The target is a BRCT domain-containing protein from Caudoviricetes, the tailed bacteriophages, and the sequence shown may be a single domain of it.

Target sequence: MTFDVYCSRKPTHAECERIHQLMQRTMKKVGKPFFAHTLVITGAATSQAMAALSHIGCNVSTRPPKHRIKHAVVIGGPAPSDFMKNRRQVLICPED

Its binding site centers on a strand running from Gln89 to Cys93. Around this lie the loops bearing Gly76 to Pro78, Lys85 to Arg88 and Pro94 to Asp96, together with helical residues that include Arg18, Arg25 and Met84. The binder is an 87-residue minibinder.

Starting sequence: GRYSRPRRARSASEVIRVFADDLSEKQARYLFSALELMPEDQGLQFPLPNGDRLVFKRYNGAYYFRKIPPNEPIDFDALVREGLANQ

Co-folded model of the target and the binder:
Amino acid sequence: MTFDVYCSRKPTHAECERIHQLMQRTMKKVGKPFFAHTLVITGAATSQAMAALSHIGCNVSTRPPKHRIKHAVVIGGPAPSDFMKNRRQVLICPED
Amino acid sequence: GRYSRPRRARSASEVIRVFADDLSEKQARYLFSALELMPEDQGLQFPLPNGDRLVFKRYNGAYYFRKIPPNEPIDFDALVREGLANQ
């Protein structure tokens, strides 16, 4: 399972926990451990997001896969409209 | 209490009016924009500063939505089912 994360600022601790909870709920339906799953992280704060999310224990990538990822997270300001298209589920953590 | 049953709206403006007391002006503009871009069958979560979450599903062009507490799991299908039943 892969999650697409657009990050325009460093995620807060609470936001990291929300991403973690989203992954746990989604993975429970799939029945696979965290290390079989990937966060694809893009946006202006990619490095900060990678550092903040490293403790989850899944794979982290900045290389978008060729297929549209169904589950998406937006941290901070609006993601481009193209990022929002064709998503099954989106978690929006807006600007402060 | 403060967690009403699932509701239905035909427009993003109607949704924003329902949650006017929960949102800053900036958050309301952001949510409005996200709802307008929301395709059919998409589920959306919008957390509030107090930890509650606004949750949405777009179904047959309408928005089905409610507020849920921080740790409550989301059932987007129930959101539509109950929103239809409450009409």
């Amino acid at each position: 399972m892969t999650f697409d994360v657009y990050c325009s600022r460093k995620p807060t601790h609470a936001e990291c926990e929300r991403i973690h909870q989203l992954m746990q709920r989604t993975m429970k339906k799939v029945g696979k451990p965290f290390f079989a799953h990937t966060l694809v992280i893009t946006g202006a704060a990619t490095s900060q997001a990678m550092a903040a999310l490293s403790h989850i224990g899944c794979n982290v990538s900045t290389r978008p896969p060729k297929h549209r990822i169904k589950h998406a997270v937006v941290i901070g300001g609006p993601a481009p409209s193209d990022f929002m298209k064709n998503r099954r589920q989106v978690l929006i953590c807006p600007e402060d | 209490g403060r967690y009403s049953r699932p509701r239905r709206a035909r427009s993003a403006s109607e949704v924003i009016r329902v949650f006017a007391d929960d949102l800053s002006e900036k958050q309301a503009r952001y949510l409005f924009s996200a709802l307008e871009l929301m395709p059919e069958d998409q589920g959306l979560q919008f957390p509030l500063p107090n930890g509650d979450r606004l949750v949405f599903k777009r179904y047959n062009g309408a928005y089905y939505f409610r507020k849920i507490p921080p740790n409550e799991p989301i059932d987007f299908d129930a959101l539509v089912r109950e929103g239809l039943a409450n009409q």

All structures and outcomes here are computed rather than measured, with effects on binding estimated from modelled interfaces.

At the start, the binder's second strand pairs with the target strand through backbone hydrogen bonds from Gly43 and Gln45, while Leu44, Phe46 and Pro47 add side-chain packing. Binder Gln42 reaches the target's Met84 and Arg87. Lys26 and Tyr30 contact the target from the binder's second helix, and Phe76 from its third. Each step modifies the best design so far and is compared with it.

The first step changes binder Lys26 to Gly and Gln42 to Ala, and the pair is strongly disfavored by the calculation. Lys26 loses its salt bridge to target Glu95. Gln42 had hydrogen bonded to the backbone of target Met84 and Arg87 and packed against Arg87 and Val90, whereas alanine only grazes Arg87 and Arg88. Elsewhere, binder Leu37 meets target Met84, and binder Arg53 comes near the like-charged target Arg18. Either replacement could be responsible, and neither is kept.

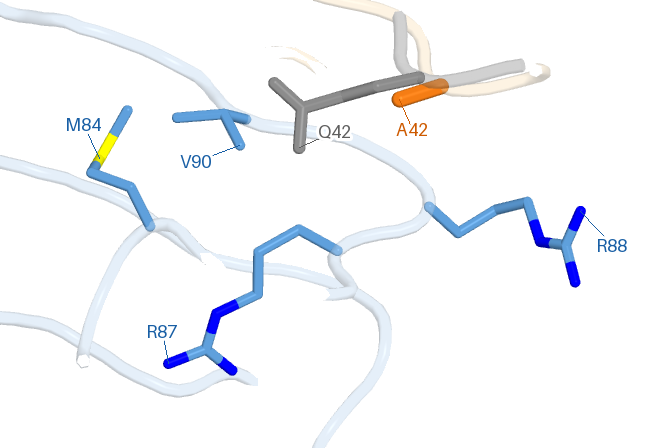
Gln42 to Ala near target Met84, Arg87, Arg88 and Val90, with the old side chain gray, the new one orange and the target's residues blue. Each close-up shows one of several predicted models, with close polar atoms joined by dashes; the description keeps to bonds found in a majority of the models.

Changing Phe46 to Tyr in the binder's pairing strand leaves predicted affinity about the same. Both rings rest on target Ile92 and Pro94, and the added hydroxyl finds no partner. Phe46 stays.

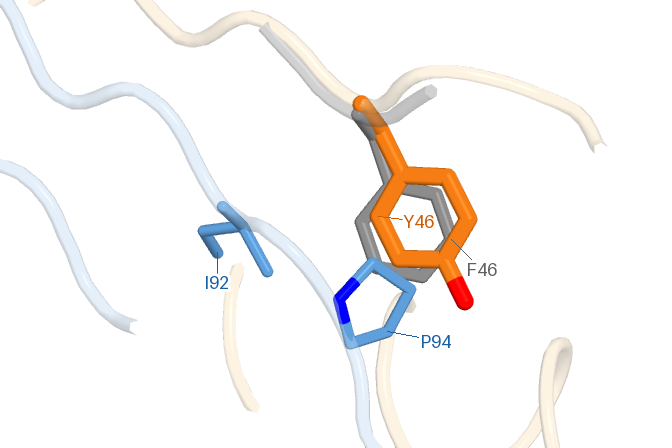
Phe46 to Tyr beside target Ile92 and Pro94.

With its strand neighbor changed, Gln45 to Glu, the binder ranks higher. Glutamate preserves the backbone hydrogen bonds to target Val90 and Ile92 and the packing on Leu91, and adds a salt bridge to Arg25. The two side chains are almost the same shape, so the new charge is the likely source of the gain. This becomes the best design so far.

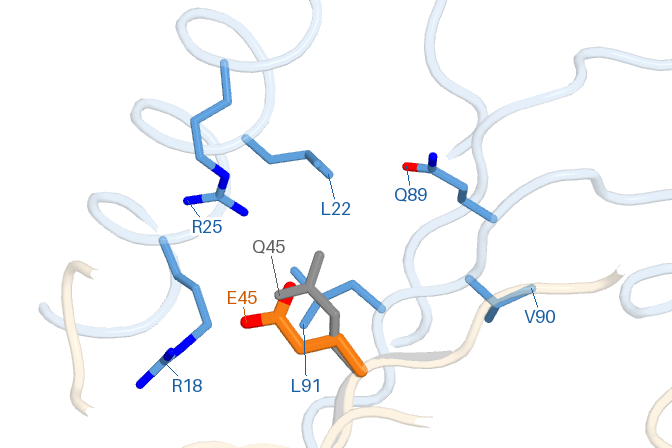
Gln45 to Glu among target Arg18, Arg25, Val90 and Leu91.

Gln42 to Arg comes next, and it underperforms badly in silico. The model gives no reliable bound arrangement, so the new contacts cannot be described. Plausibly, a longer, positive side chain fits poorly where glutamine bonded to the target backbone, close to the target's own Arg87 and Arg88. Gln42 is retained.

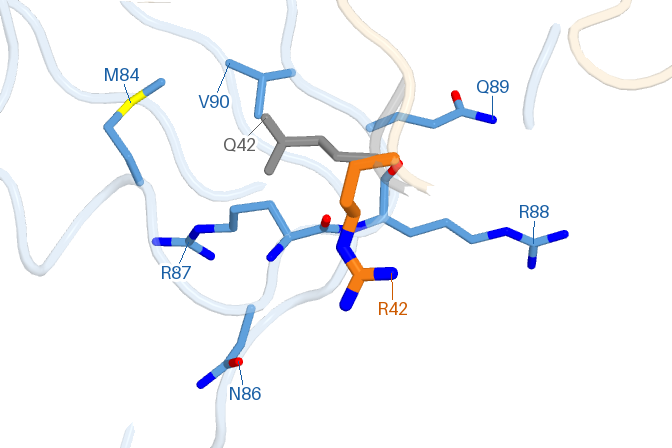
Gln42 to Arg, laid onto the earlier design's pose, near target Met84, Arg87 and Arg88.

A step combining Glu45 to Val with Phe76 to Gln is predicted to bind far worse. Valine maintains the strand pairing and the contact with target Leu91 but cannot form the salt bridge to Arg25. Gln76 hardly reaches target Gln89, against which the phenyl ring had packed, and binder Leu44 loses contact with target Val90. The cost cannot be divided between the replacements, and both are discarded.

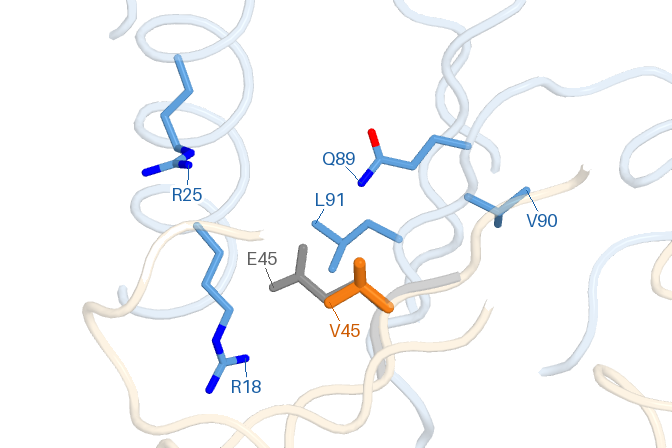
Glu45 to Val near target Arg25, Gln89 and Leu91.

When Pro39, in a binder loop, is changed to Glu, predicted affinity increases. Proline had no stable contact with the target, but glutamate packs against Lys85 and hydrogen bonds to the backbone of Asn86. An acid may also suit this basic stretch of the target, although no salt bridge appears. Binder Leu37 gains contact with target Met84, while Gln42 gives up its packing on Val90. Glu39 joins Glu45 in the best design so far.

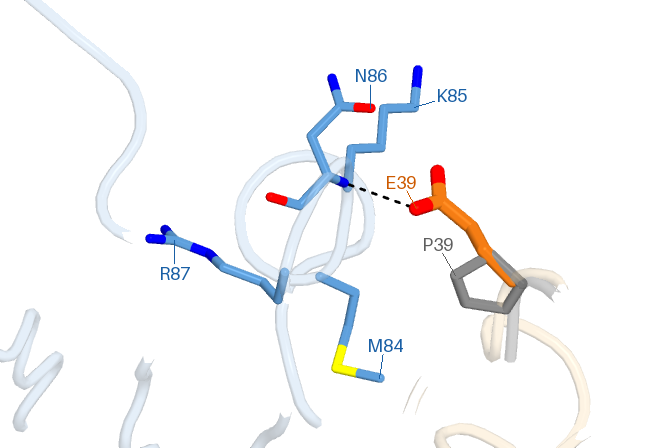
Pro39 to Glu beside target Lys85, Asn86 and Arg87.

Replacing helix residue Lys26 with Arg makes no appreciable difference to the ranking. In the current design the lysine only packs against target Glu95, whereas arginine forms a salt bridge with it. Such a pair can be worth little if it competes with water, which may be the case here. Lys26 remains.

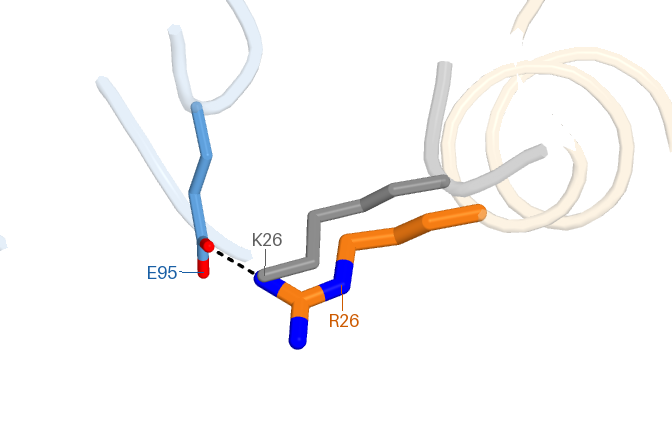
Lys26 to Arg beside target Glu95.

Glu45 to Thr is disfavored by the calculation. Threonine is a good strand former and retains the backbone bonds and the packing on target Leu91, but it is short and neutral, and the salt bridge to Arg25 disappears. Binder Leu37 also loses touch with target Met84. Strand pairing alone does not seem to account for the value of this position, and Glu45 stays.

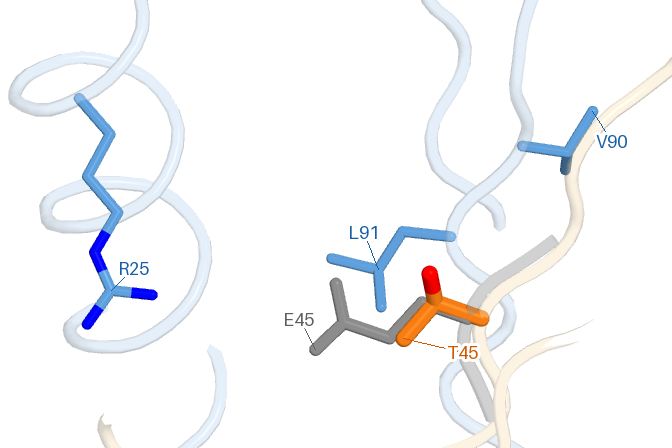
Glu45 to Thr near target Arg25, Val90 and Leu91.

Further along the strand, Pro47 to Gly ranks about level with the best design so far. Proline packs on target Arg18, Leu91 and Cys93, but has no backbone NH to donate. Glycine gives up that packing and gains a backbone hydrogen bond to Ile92. The loss and gain may roughly cancel, and the replacement is not adopted.

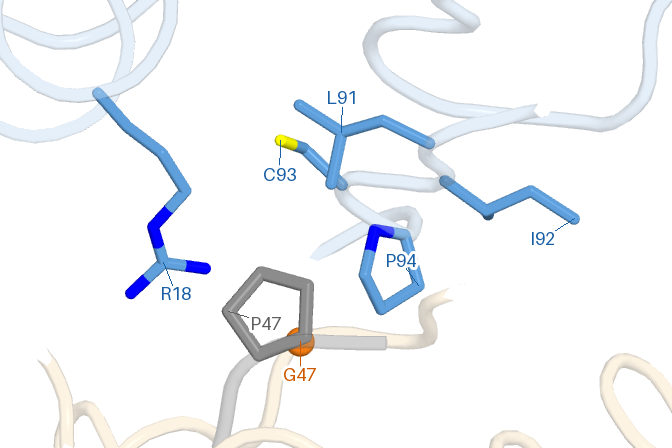
Pro47 to Gly among target Arg18, Leu91, Ile92 and Cys93.

Together, Tyr30 to Ser and Glu45 to Asp lower the predicted affinity. In the current design, the tyrosine lies against target Gly77, Pro78, Pro94 and Glu95 and hydrogen bonds to Glu95; the small serine merely brushes Ile92 and Pro94. Aspartate keeps the strand pairing but lacks the salt bridge to Arg25. Both positions lose contacts, so this step cannot say which matters, and neither replacement goes forward.

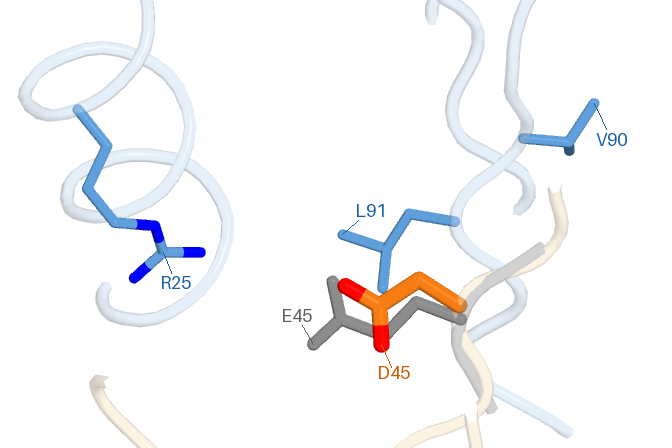
Glu45 to Asp near target Arg25, Val90 and Leu91.

Another pair at those positions, Tyr30 to Arg and Glu45 to Ile, also ranks lower. Arginine packs on target Gly77, Pro78, Ile92 and Pro94 and bonds to the backbone of Gly76 and Gly77, but leaves Glu95. Isoleucine extends the packing to target Leu22 and Gln89 while forfeiting the salt bridge, and binder Leu37 parts from target Met84. The new contacts apparently fail to repay the losses, and the pair is dropped.

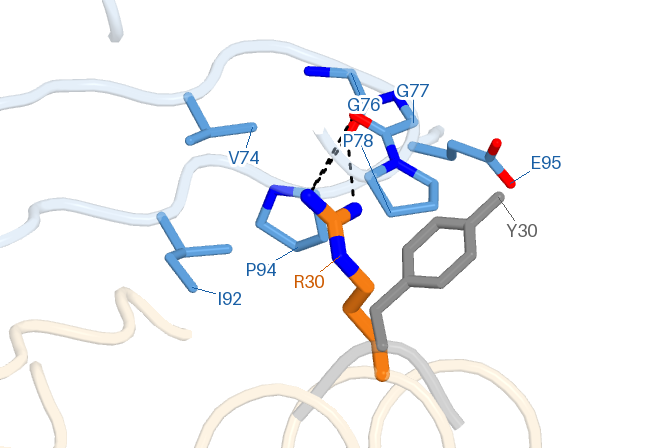
Tyr30 to Arg among target Gly76, Gly77, Pro78, Ile92 and Pro94.

On its own, Tyr30 to Phe is neither favored nor disfavored by the calculation. The ring packs on the same target residues, and only the hydrogen bond to Glu95 is lost. The tyrosine hydroxyl therefore seems to contribute little. The best design so far is unchanged.

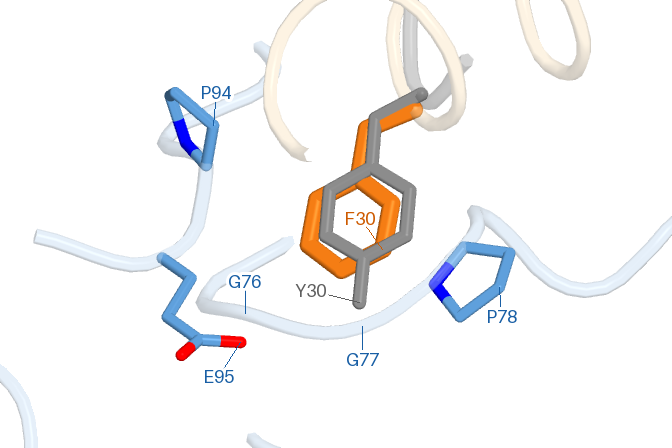
Tyr30 to Phe beside target Gly77, Pro78, Pro94 and Glu95.

The single replacement Glu45 to Asp underperforms in silico. The negative charge, backbone bonds and contact with target Leu91 all survive, yet the salt bridge to Arg25 does not. Aspartate is one methylene shorter, which suggests that reach matters as well as charge. This replacement may explain much of the earlier result with Ser30, leaving the cost of serine unsettled. Glu45 is kept.

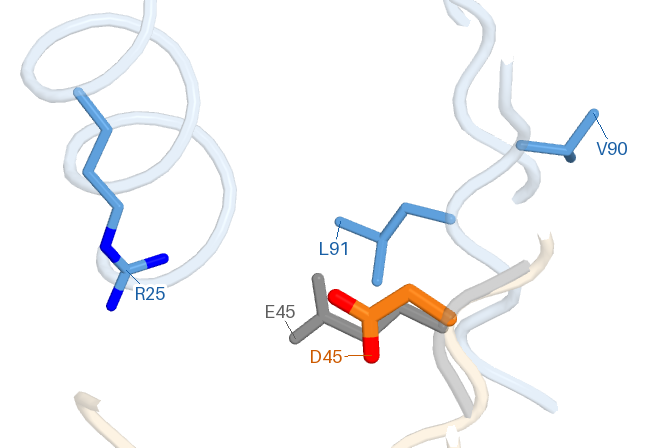
Glu45 to Asp with target Arg25, Val90 and Leu91.

Changing Glu39 to Phe along with Gln42 to Asn causes a large decrease in predicted affinity. Phenylalanine rests on target Asn86 but loses glutamate's backbone hydrogen bond there and its contact with Lys85. The shorter asparagine bonds to Asn86 and the Arg87 backbone, but no longer to Met84. Polar contacts along this target loop appear to need a precise fit, though neither replacement is isolated. Both are set aside.

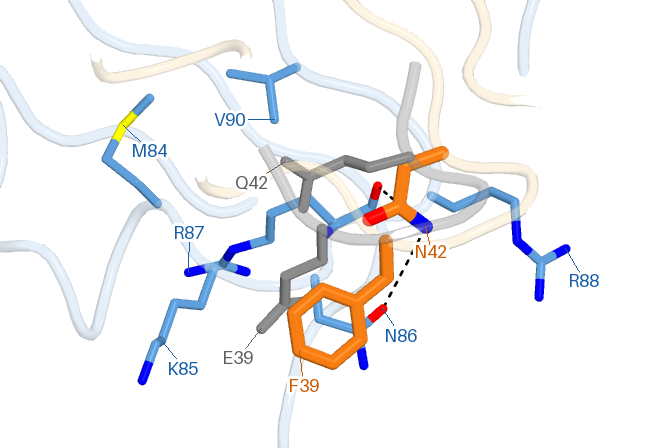
Gln42 to Asn and Glu39 to Phe near target Met84, Lys85, Asn86 and Arg87.

In the binder's second helix, Leu37 to Lys is predicted to bind about as well. Leucine packs on target Ser81 and Met84, while lysine keeps only Met84, perhaps using the hydrocarbon part of its side chain. Binder Tyr30 also slips off target Pro78, at no evident cost. Leu37 is retained.

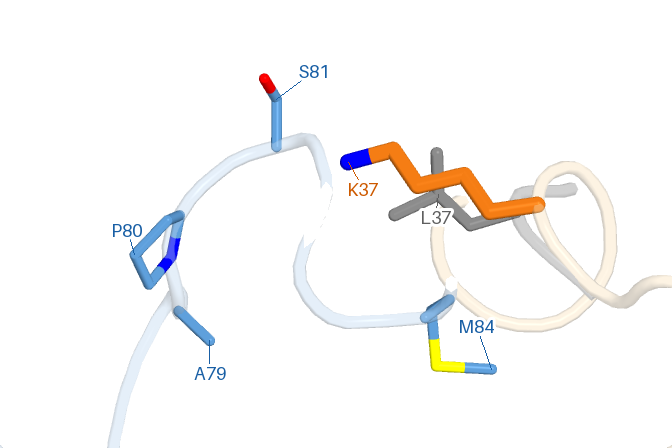
Leu37 to Lys beside target Ser81 and Met84.

Lys26 to Ile leaves the ranking essentially unchanged. Isoleucine is uncharged and scarcely contacts target Glu95, so the lysine's charge and packing seem dispensable. This points toward Ala42 as the more damaging replacement in the first step, although glycine may have had its own cost in a helix. Lys26 stays.

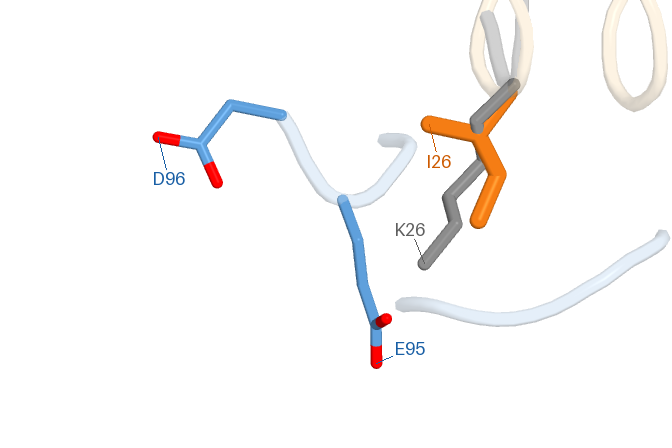
Lys26 to Ile near target Glu95 and Asp96.

With Leu37 changed to Phe, the binder is predicted to bind worse. The ring keeps target Met84 and loses Ser81, just as lysine did without penalty, so these contacts do not explain the result. A bulky, rigid side chain may simply be harder to accommodate. The replacement is not kept.

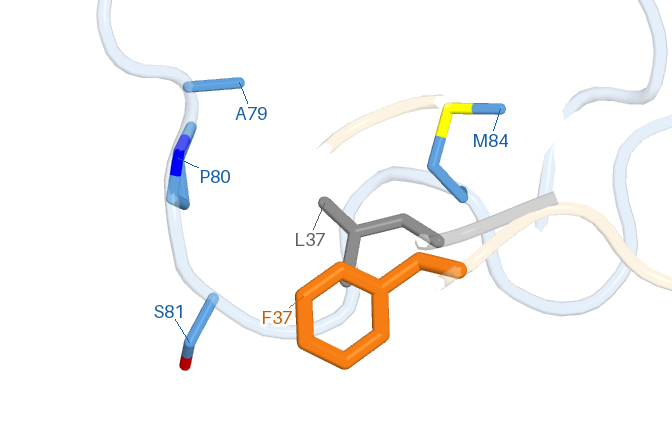
Leu37 to Phe beside target Ser81 and Met84.

The combination of Tyr30 to Gln and Pro47 to Val outperforms the best design so far in silico. Glutamine still packs on target Gly77, Pro78 and Pro94, and its amide bonds to the backbone of Gly76 and Glu95. Valine makes the backbone bond to Ile92 seen with glycine while preserving proline's packing on Arg18 and Cys93, though not Leu91. In addition, binder Gln27 now packs on target Pro94 and bonds to the Glu95 backbone, and binder Gly51 bonds through its backbone to target Arg18. Either replacement or both may supply the gain, and they are carried forward together.

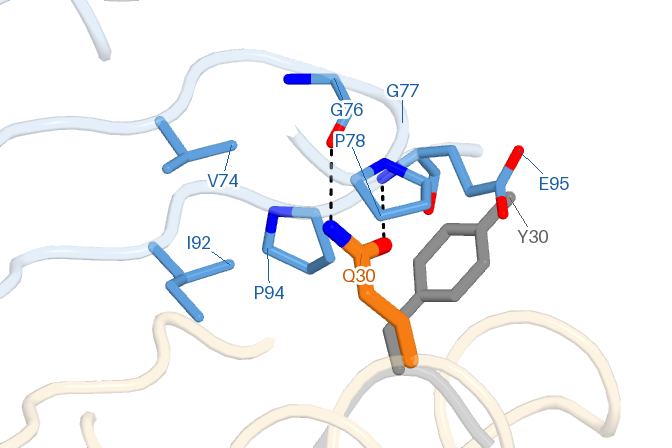
Tyr30 to Gln among target Gly76, Gly77, Pro78, Pro94 and Glu95.

Lys26 to His with Glu72 to Ile produces no clear change in predicted affinity. Histidine packs on target Glu95 as lysine did, and binder loop position 72 stays clear of the target with either residue. Binder Gln27 loses its bond to the Glu95 backbone and Gln30 its contact with Pro78, without apparent consequence. Neither replacement is adopted.

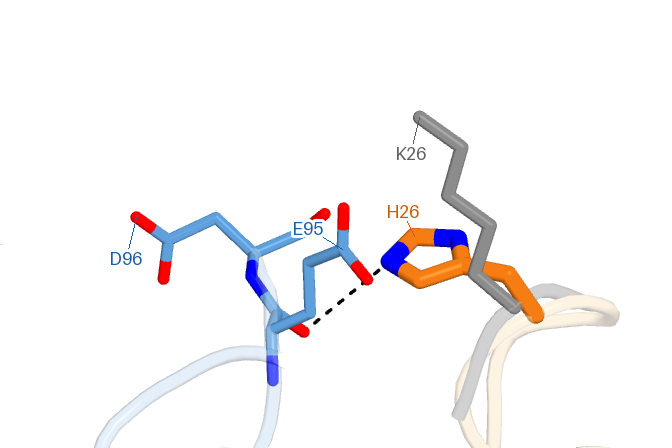
Lys26 to His near target Glu95 and Asp96.

The best design overall thus carries Tyr30 to Gln, Pro39 to Glu, Gln45 to Glu and Pro47 to Val. It ranks far higher than the starting design, and its interface is predicted with confidence.

Final sequence: GRYSRPRRARSASEVIRVFADDLSEKQARQLFSALELMEEDQGLEFVLPNGDRLVFKRYNGAYYFRKIPPNEPIDFDALVREGLANQ

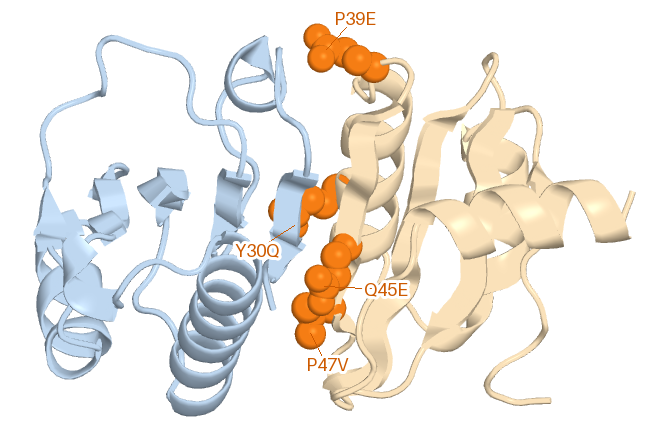
The final complex, with the target pale blue, the binder pale orange and the side chains that differ from the start as orange spheres.

For this target, the predictions favor a binder strand paired with Arg88 to Ile92 through the backbones of positions 43, 45 and 47, with hydrophobic side chains at 44 and 46 covering target Val90, Ile92 and Pro94. Position 46 accepts Phe or Tyr. At 45, glutamate is preferred to Gln, Asp and Thr, probably because it can reach target Arg25, although that salt bridge is absent from the final model. Val47, offering both a backbone NH and packing, is favored in combination with Gln30, which hydrogen bonds to the target loops.

Along target Met84 to Arg87, the predictions favor Glu39 and Gln42, polar side chains that bond to the target backbone. Every design that replaces Gln42 ranks far lower, though only arginine is tested alone. Position 26 tolerates varied side chains, and position 37 takes Leu or Lys. The choices to avoid on these predictions are arginine at 42, a short or neutral residue at 45 and phenylalanine at 37. Phe76, against target Gln89, is prudent to retain, although its contribution is never isolated.